# A nanobody against ribosomal protein bS18

The surface covered by this nanobody combined parts of two helices with neighboring loops, placing hydrophobic side chains and exposed backbone beside charged residues. It belonged to the small ribosomal subunit protein bS18 from Actinomycetota. All structures and binding effects described here were computed, not measured.

Target sequence: MAKKQQPRRRTGPSTAPGRRKSCHFCRDKVSEIDYKNIAQLRRYISEKGKIRSRRITGACRRHQIQVAAAVKRAREMALLPYVG

Starting nanobody: DVQLVESGGGLVQPGGSLRLSCAASGDTISLNTMGWYRQAPGKQRELVATINYKHESVYADSVKGRFTISRDNAKNTVYLQMNSLRPEDTAVYYCNALDFRRGYGIPEYWGQGTLVTVSS

Computed backbone of the complex, before any changes:
């Protein structure tokens, strides 16, 4: 028998502060992630050169999308390699 | 292993100029992106400028138009020309280099830093 029940999440109080406030970009009020700051972006790339998952980065969904876009742009500018 | 050595820091009056240098030595054959970061007392380290092996550069907004990054690939040296210096540019400036060596991720190297003080 497959267990399909996920932890319940109430739609009503989803606007309250929660675990998504642990995103350090949100705590630091970062609106956009700067592709030019290569040393910062490198932290979000694994030793094999892949973008680290949200579980590892701790970023919220919005900021994780921005991290991926910034890394992609930095690679297009030849400031970061694609796969290491 | 790569060693980065910064030089050129010092005391300068507002409106003045300094030129920083960072020479890389050691196993430099796959070094590519180099850059300058700075850290003022009590603040987090922040980007100043970065430059790739093809001499393409990007700048922090706060220094755009005043600072110019350049490099000499034959000497494995990156430079930062700092003009129109302001007291808020006071910081320790660190050189950074990334190694694009396959199979090792993106190894990163830092220099020891050079102090720039802008004060009248």
């Amino acid at each position: 028998m497959a267990k399909k029940q996920q932890p319940r999440r109430r739609t009503g109080p989803s606007t309250a502060p929660g675990r998504r406030k642990s995103c350090h970009f949100c705590r630091d009020k970062v609106s956009e992630i700067d592709y030019k700051n290569i040393a910062q972006l490198r932290r979000y790339i694994s030793e094999k050169g892949k973008i680290r998952s949200r579980r590892i980065t701790g970023a919220c969904r919005r900021h994780q999308i921005q991290v991926a876009a910034a890394v992609k742009r930095a690679r297009e500018m030849a400031l970061l390699p694609y796969v290491g | 292993d790569v060693q980065l050595v910064e030089s050129g820091g010092g005391l300068v009056q507002p409106g003045g100029s300094l030129r920083l240098s960072c020479a890389a030595s050691g196993d430099t054959i796959s070094l590519n992106t180099m850059g300058w970061y700075r850290q003022a007392p009590g603040k987090q380290r922040e980007l100043v400028a970065t430059i790739n092996y093809k001499h393409e550069s990007v700048y922090a907004d706060s220094v755009k138009g005043r600072f110019t990054i350049s490099r000499d690939n034959a000497k494995n040296t990156v430079y930062l020309q700092m003009n129109s210096l302001r007291p808020e540019d006071t910081a320790v400036y660190y050189c950074n280099a990334l190694d694009f060596r396959r199979g090792y991720g993106i190894p990163e190297y830092w220099g020891q830093g050079t102090l720039v003080t802008v004060s009248s």

Residues are numbered sequentially along each chain, not by an antibody convention. Substitutions were always made in the binder, and each mutant was built from and compared with the best design so far, initially the starting nanobody.

## CDR3 and its neighbors

The first mutant, I106L, altered a CDR3 residue that packed against target R42, I45 and P81 and hydrogen-bonded to R42 through its backbone. It was predicted to be highly damaging. No reliable binding arrangement emerged, so contacts could not explain why moving a methyl branch cost so much in this loop.

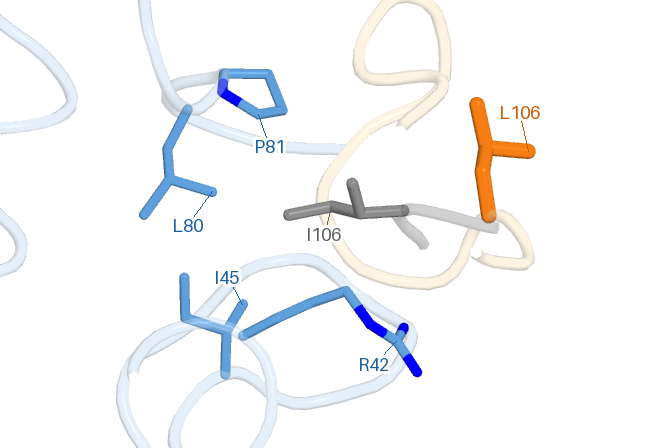
I106L near target R42, I45 and P81, with the old side chain gray, the new one orange and target residues blue. The close-ups each come from a single predicted structure, whose polar contacts are dashed; some don't hold up in repeat predictions, and the text doesn't count them.

In L98A+R102M+G103N+I106D, I106 changed along with L98, which lay against target I38. Binder R102 had grazed target G84, and G103 had shared a backbone hydrogen bond with it. The mutant was predicted to destabilize the complex greatly and had no dependable model. Losing two hydrophobic side chains was a plausible cause, though neither loss was isolated.

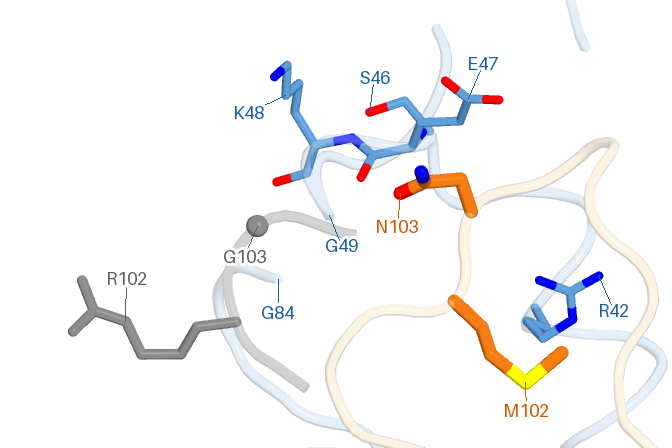
R102M and G103N near target E47, K48 and G84.

T33V+F100Y+G103K+G105Q reached into CDR1, where T33 packed on target I38 and L79 and hydrogen-bonded to the L79 backbone. F100 rested on target L80 and P81, while the glycines made backbone bonds to target G84 and E47. The prediction was severe damage, with placement uncertain. Valine lacks threonine's hydroxyl, but any of the substitutions could have contributed.

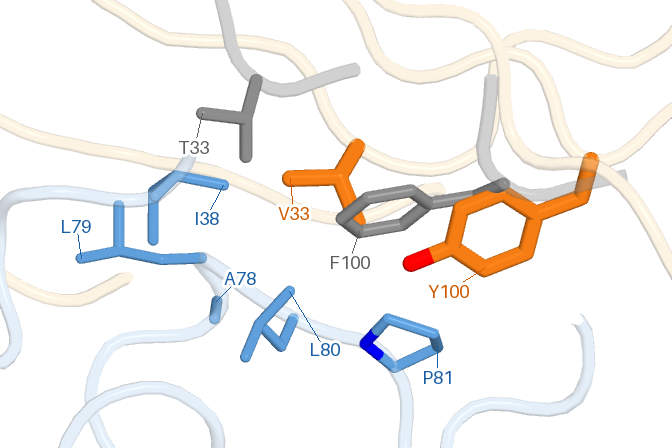
F100Y and T33V near target I38, L79, L80 and P81.

Y59K+L98I+Y104H+G105A replaced two tyrosines that brushed target K36 and E47, along with the leucine on target I38 and the glycine bonded to target E47. This too was predicted to be very damaging. Without a trustworthy structure, the cause remained open.

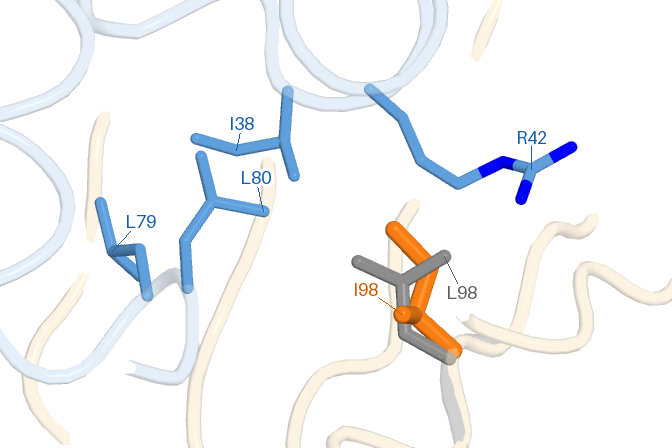
L98I near target I38, R42 and L79.

## The target's M77 to P81 segment

F100M exchanged the ring lying on target L80 and P81 for a flexible chain. Strong destabilization was predicted, and the binder found no convincing position. Hydrophobicity alone was apparently insufficient, perhaps because a flat ring stacks well on proline.

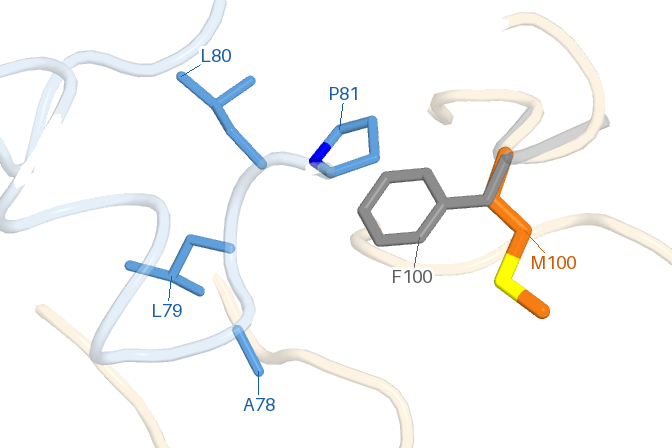
F100M beside target L80 and P81.

N52T shortened a CDR2 side chain that hydrogen-bonded to the backbone of target M77. It was predicted to be highly damaging, leaving no reliable model. Threonine can also form hydrogen bonds, but probably lacked the reach.

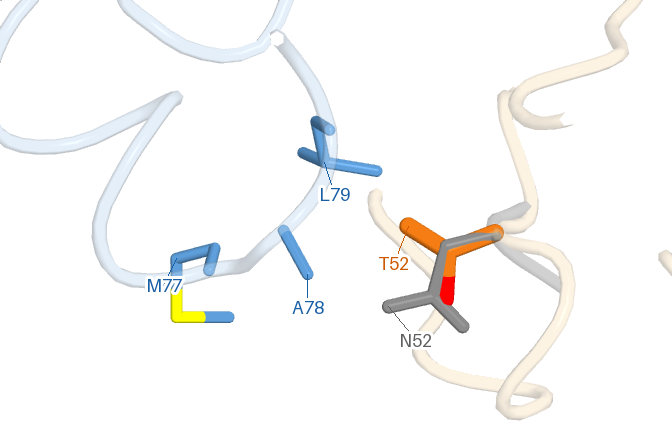
N52T beside target M77, A78 and L79.

T33N put an amide where threonine had packed on target I38 and L79 and bonded to the L79 backbone. The complex was predicted to be much less stable, with its geometry unresolved. Asparagine presumably could not reproduce threonine's compact pairing of a hydroxyl with a methyl group.

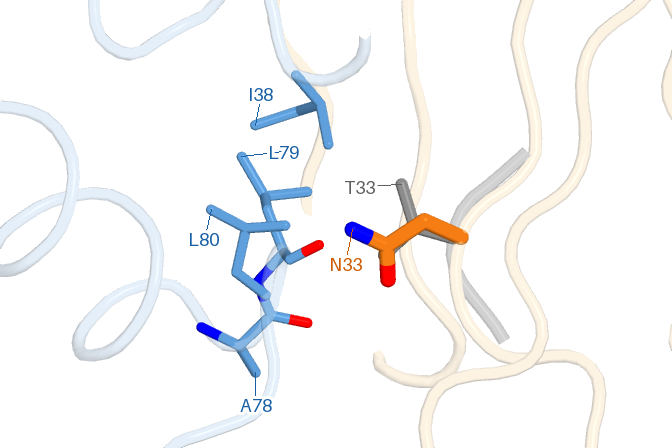
T33N beside target I38 and L79.

## The CDR3 stretch facing target R42 and E47

P107R changed a residue with no persistent target contact. It was predicted to stabilize the complex greatly, and the mutant became the best design so far. R107 made no steady contact either, but neighboring I106 gained a backbone-to-backbone hydrogen bond with target E47. Removing proline's constraint may have let the loop align with the target backbone.

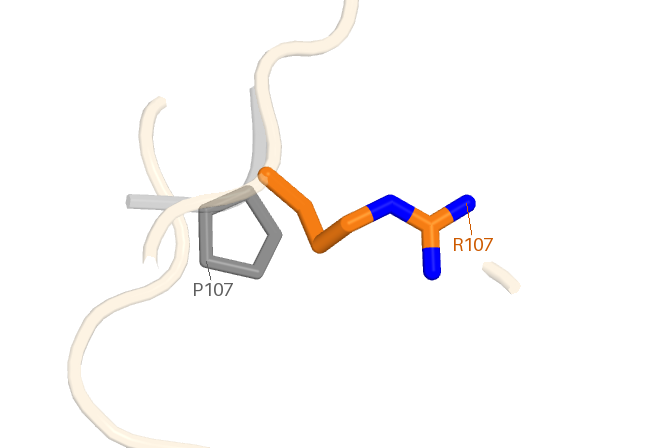
P107R, with no target residue close enough to be drawn.

On that background came T50S+N52G+R101P+I106R. T50 had packed on target I38, N52 had contacted target M77 and A78, and R101 had no steady partner. I106 had touched target R42, I45, E47 and P81. The mutant was predicted to be severely damaging and could not be placed with confidence. Lost packing, or a new positive charge beside target R42, might have been responsible.

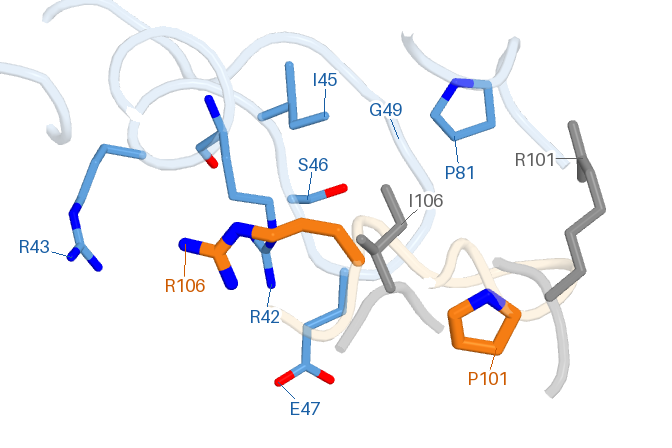
I106R and R101P near target R42, I45, E47 and P81.

E56G+G105P+I106L+E108D combined a change at I106 with three at lightly engaged positions: E56 had skimmed target M77, G105 target E47, and E108 target A39 and R42. The combination was predicted to be advantageous and was carried forward with P107R.

G56 had no steady contact, P105 packed on target E47, and D108 formed a salt bridge with target R42. L106 kept both backbone hydrogen bonds and packed on target R42, I45 and E47 instead of reaching P81. Binder T50 gained a hydrogen bond to the target K36 backbone and packing on L79. No single substitution could be credited, but I106L had been predicted to be damaging alone, so its effect seemed to depend on the surrounding loop.

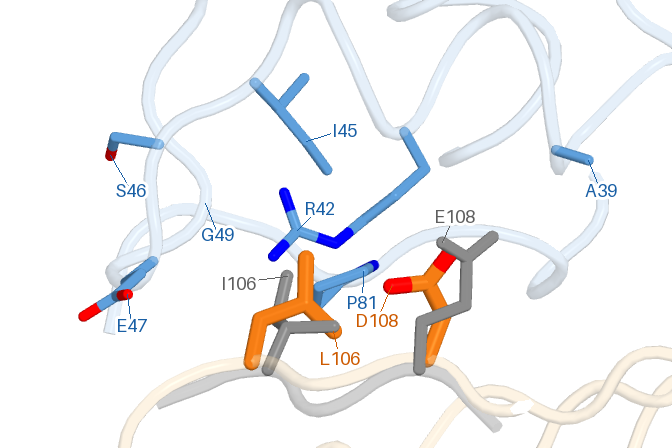
I106L and E108D near target R42, I45 and E47.

## The surface around target I38, L79 and P81

T33M+T50F+N52V+L106E replaced three polar residues bonded to the backbones of target L79, K36 and M77, respectively, and the leucine on target R42, I45 and E47. It was predicted to destabilize the complex greatly. The binder sat differently: M33 met target R42 and I45 through E47, F50 met R42, V52 met K48 and P81, and E106 had no steady contact. The new packing apparently could not replace the original hydrogen bonds and fit.

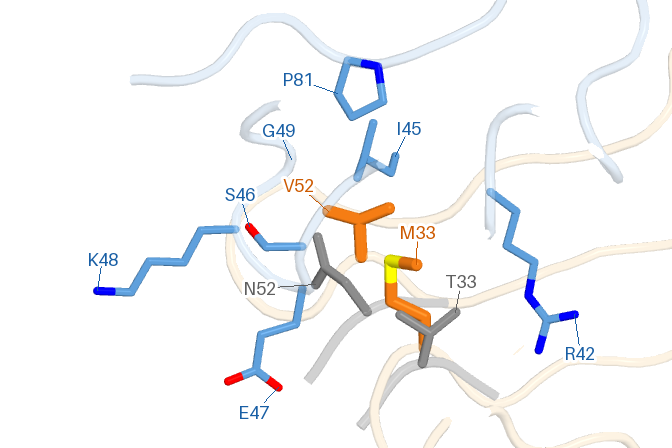
T33M and N52V near target R42, E47, K48 and P81.

T33L enlarged the residue against target I38 and L79 and removed its hydroxyl. Severe damage was predicted, with no credible arrangement. Together with T33N, this suggested that both small size and hydrogen bonding mattered here.

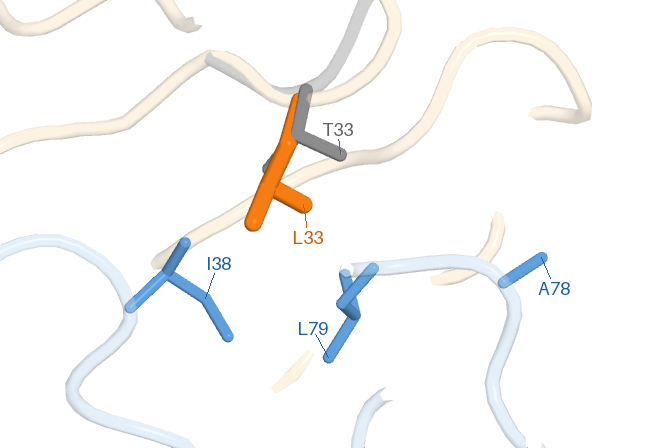
T33L beside target I38 and L79.

F100V shrank the side chain that now packed only on target P81. It was predicted to be damaging, though less drastically. V100 still touched P81, and binder Y104 gained packing on target I45, K48 and G49. However, binder T33 and T50 lost target I38, and L106 lost I45. The ring may have helped seat the whole interface.

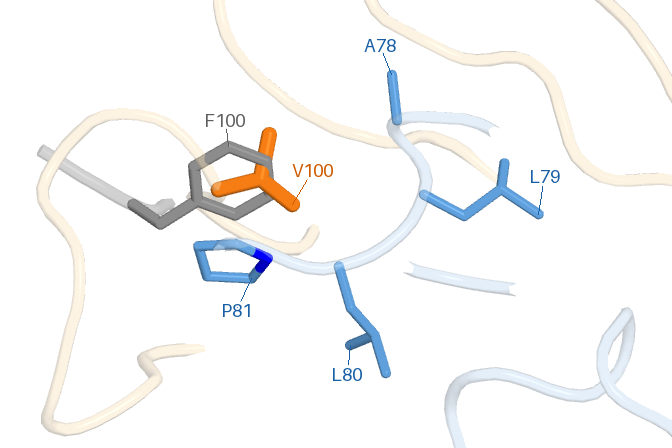
F100V beside target L80 and P81.

N52L+Y59W+L98Y+F100I altered the asparagine on target M77 and A78, the tyrosine grazing K36, the leucine on I38 and R42, and the ring on P81. The mutant was predicted to be highly damaging. The binder shifted, with L52 packing on target L79, Y98 bonding to its backbone, I100 covering target A78 through P81, and W59 still grazing K36. Binder Y104 again gained packing, but T33 lost its hold on target I38 and L79, which may have outweighed the additions.

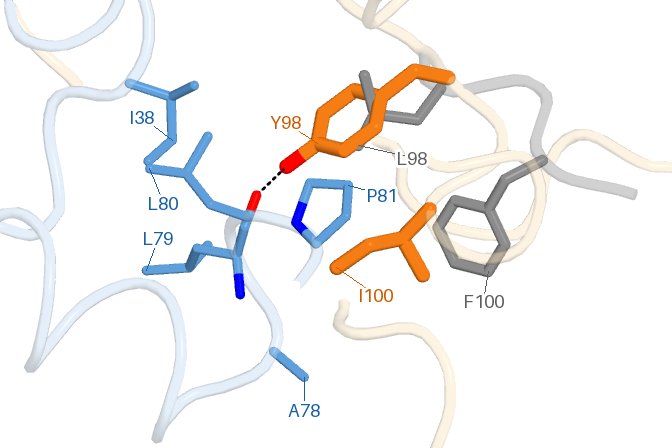
F100I and L98Y near target I38, L79 and P81.

N52Q lengthened the amide side chain contacting target M77 and A78 by one carbon. It was predicted to destabilize the complex sharply and gave no dependable structure. Since shorter threonine had also fared poorly, the hydrogen bond probably required a precise reach.

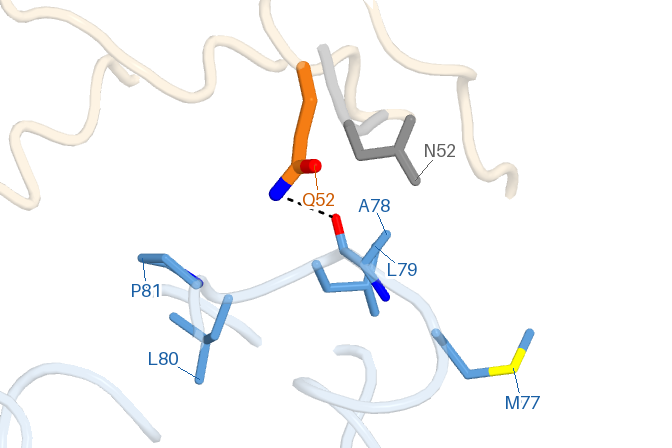
N52Q beside target M77, A78 and L79.

T33S+T50V+Y59D+L106G changed both threonines on target I38 and L79, the tyrosine near target K36, and the leucine against target R42, I45 and E47. Heavy damage was predicted, and placement was uncertain. The loss of a methyl, a hydroxyl and the leucine side chain offered several inseparable explanations.

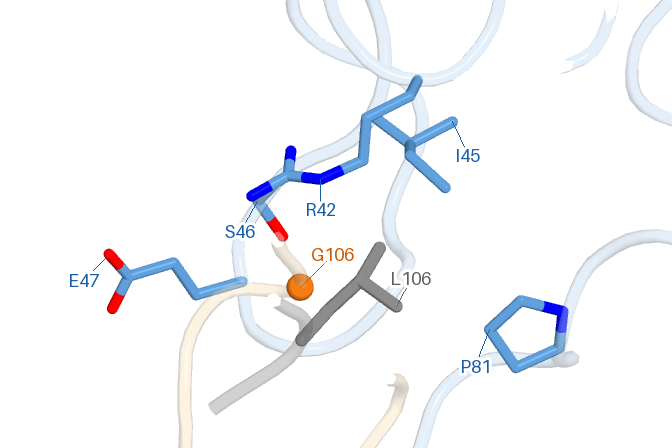
L106G near target R42, I45 and E47.

F100H put a smaller, more polar ring in place of the one on target P81. This was predicted to be very damaging. H100 packed on target L80 and P81, while the gains at binder Y104 and losses at T33, T50 and L106 matched those of F100V. The site seemed to prefer a ring that was both large and nonpolar.

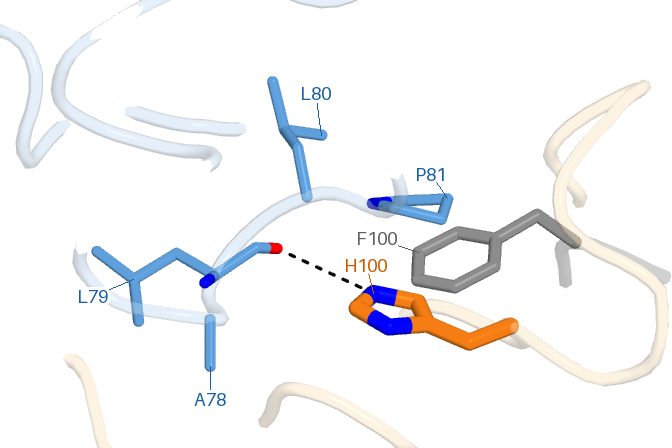
F100H beside target L80 and P81.

## What the target surface favors

The best design overall carried E56G+G105P+I106L+P107R+E108D. It was predicted to form a much more stable complex than the starting nanobody, with moderate confidence in the modelled interface.

Final nanobody: DVQLVESGGGLVQPGGSLRLSCAASGDTISLNTMGWYRQAPGKQRELVATINYKHGSVYADSVKGRFTISRDNAKNTVYLQMNSLRPEDTAVYYCNALDFRRGYPLRDYWGQGTLVTVSS

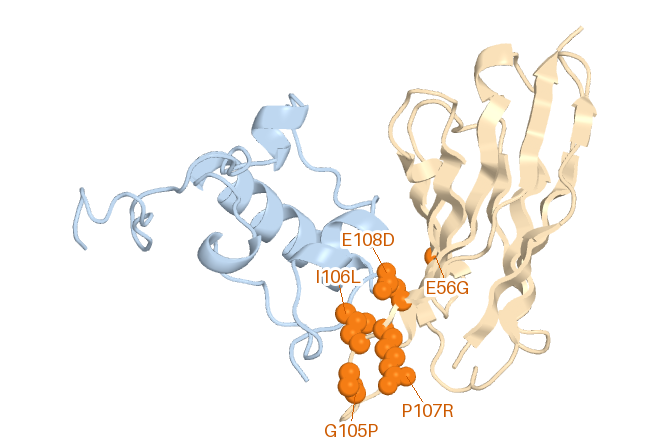
The final complex, with the target pale blue, the binder pale orange and substituted side chains as orange spheres.

The predictions favored compact polar side chains that bonded to exposed target backbone: T33 to L79, N52 to M77 and, with less direct evidence, T50 to K36. They favored phenylalanine at binder position 100 against target P81. Binder L98 covered target I38 and R42, while framework residues Y37, L47 and W110 held target K36 through A39, although none of these was tested alone.

Along target R42 to E47, the predictions favored a CDR3 able to pair with the target backbone, with arginine rather than proline at 107, an aliphatic side chain at 106 suited to its loop, and an acid at 108 facing target R42. They argued against resizing residues 33 and 52, replacing F100, or accepting new peripheral contacts at the expense of packing on target I38 and I45.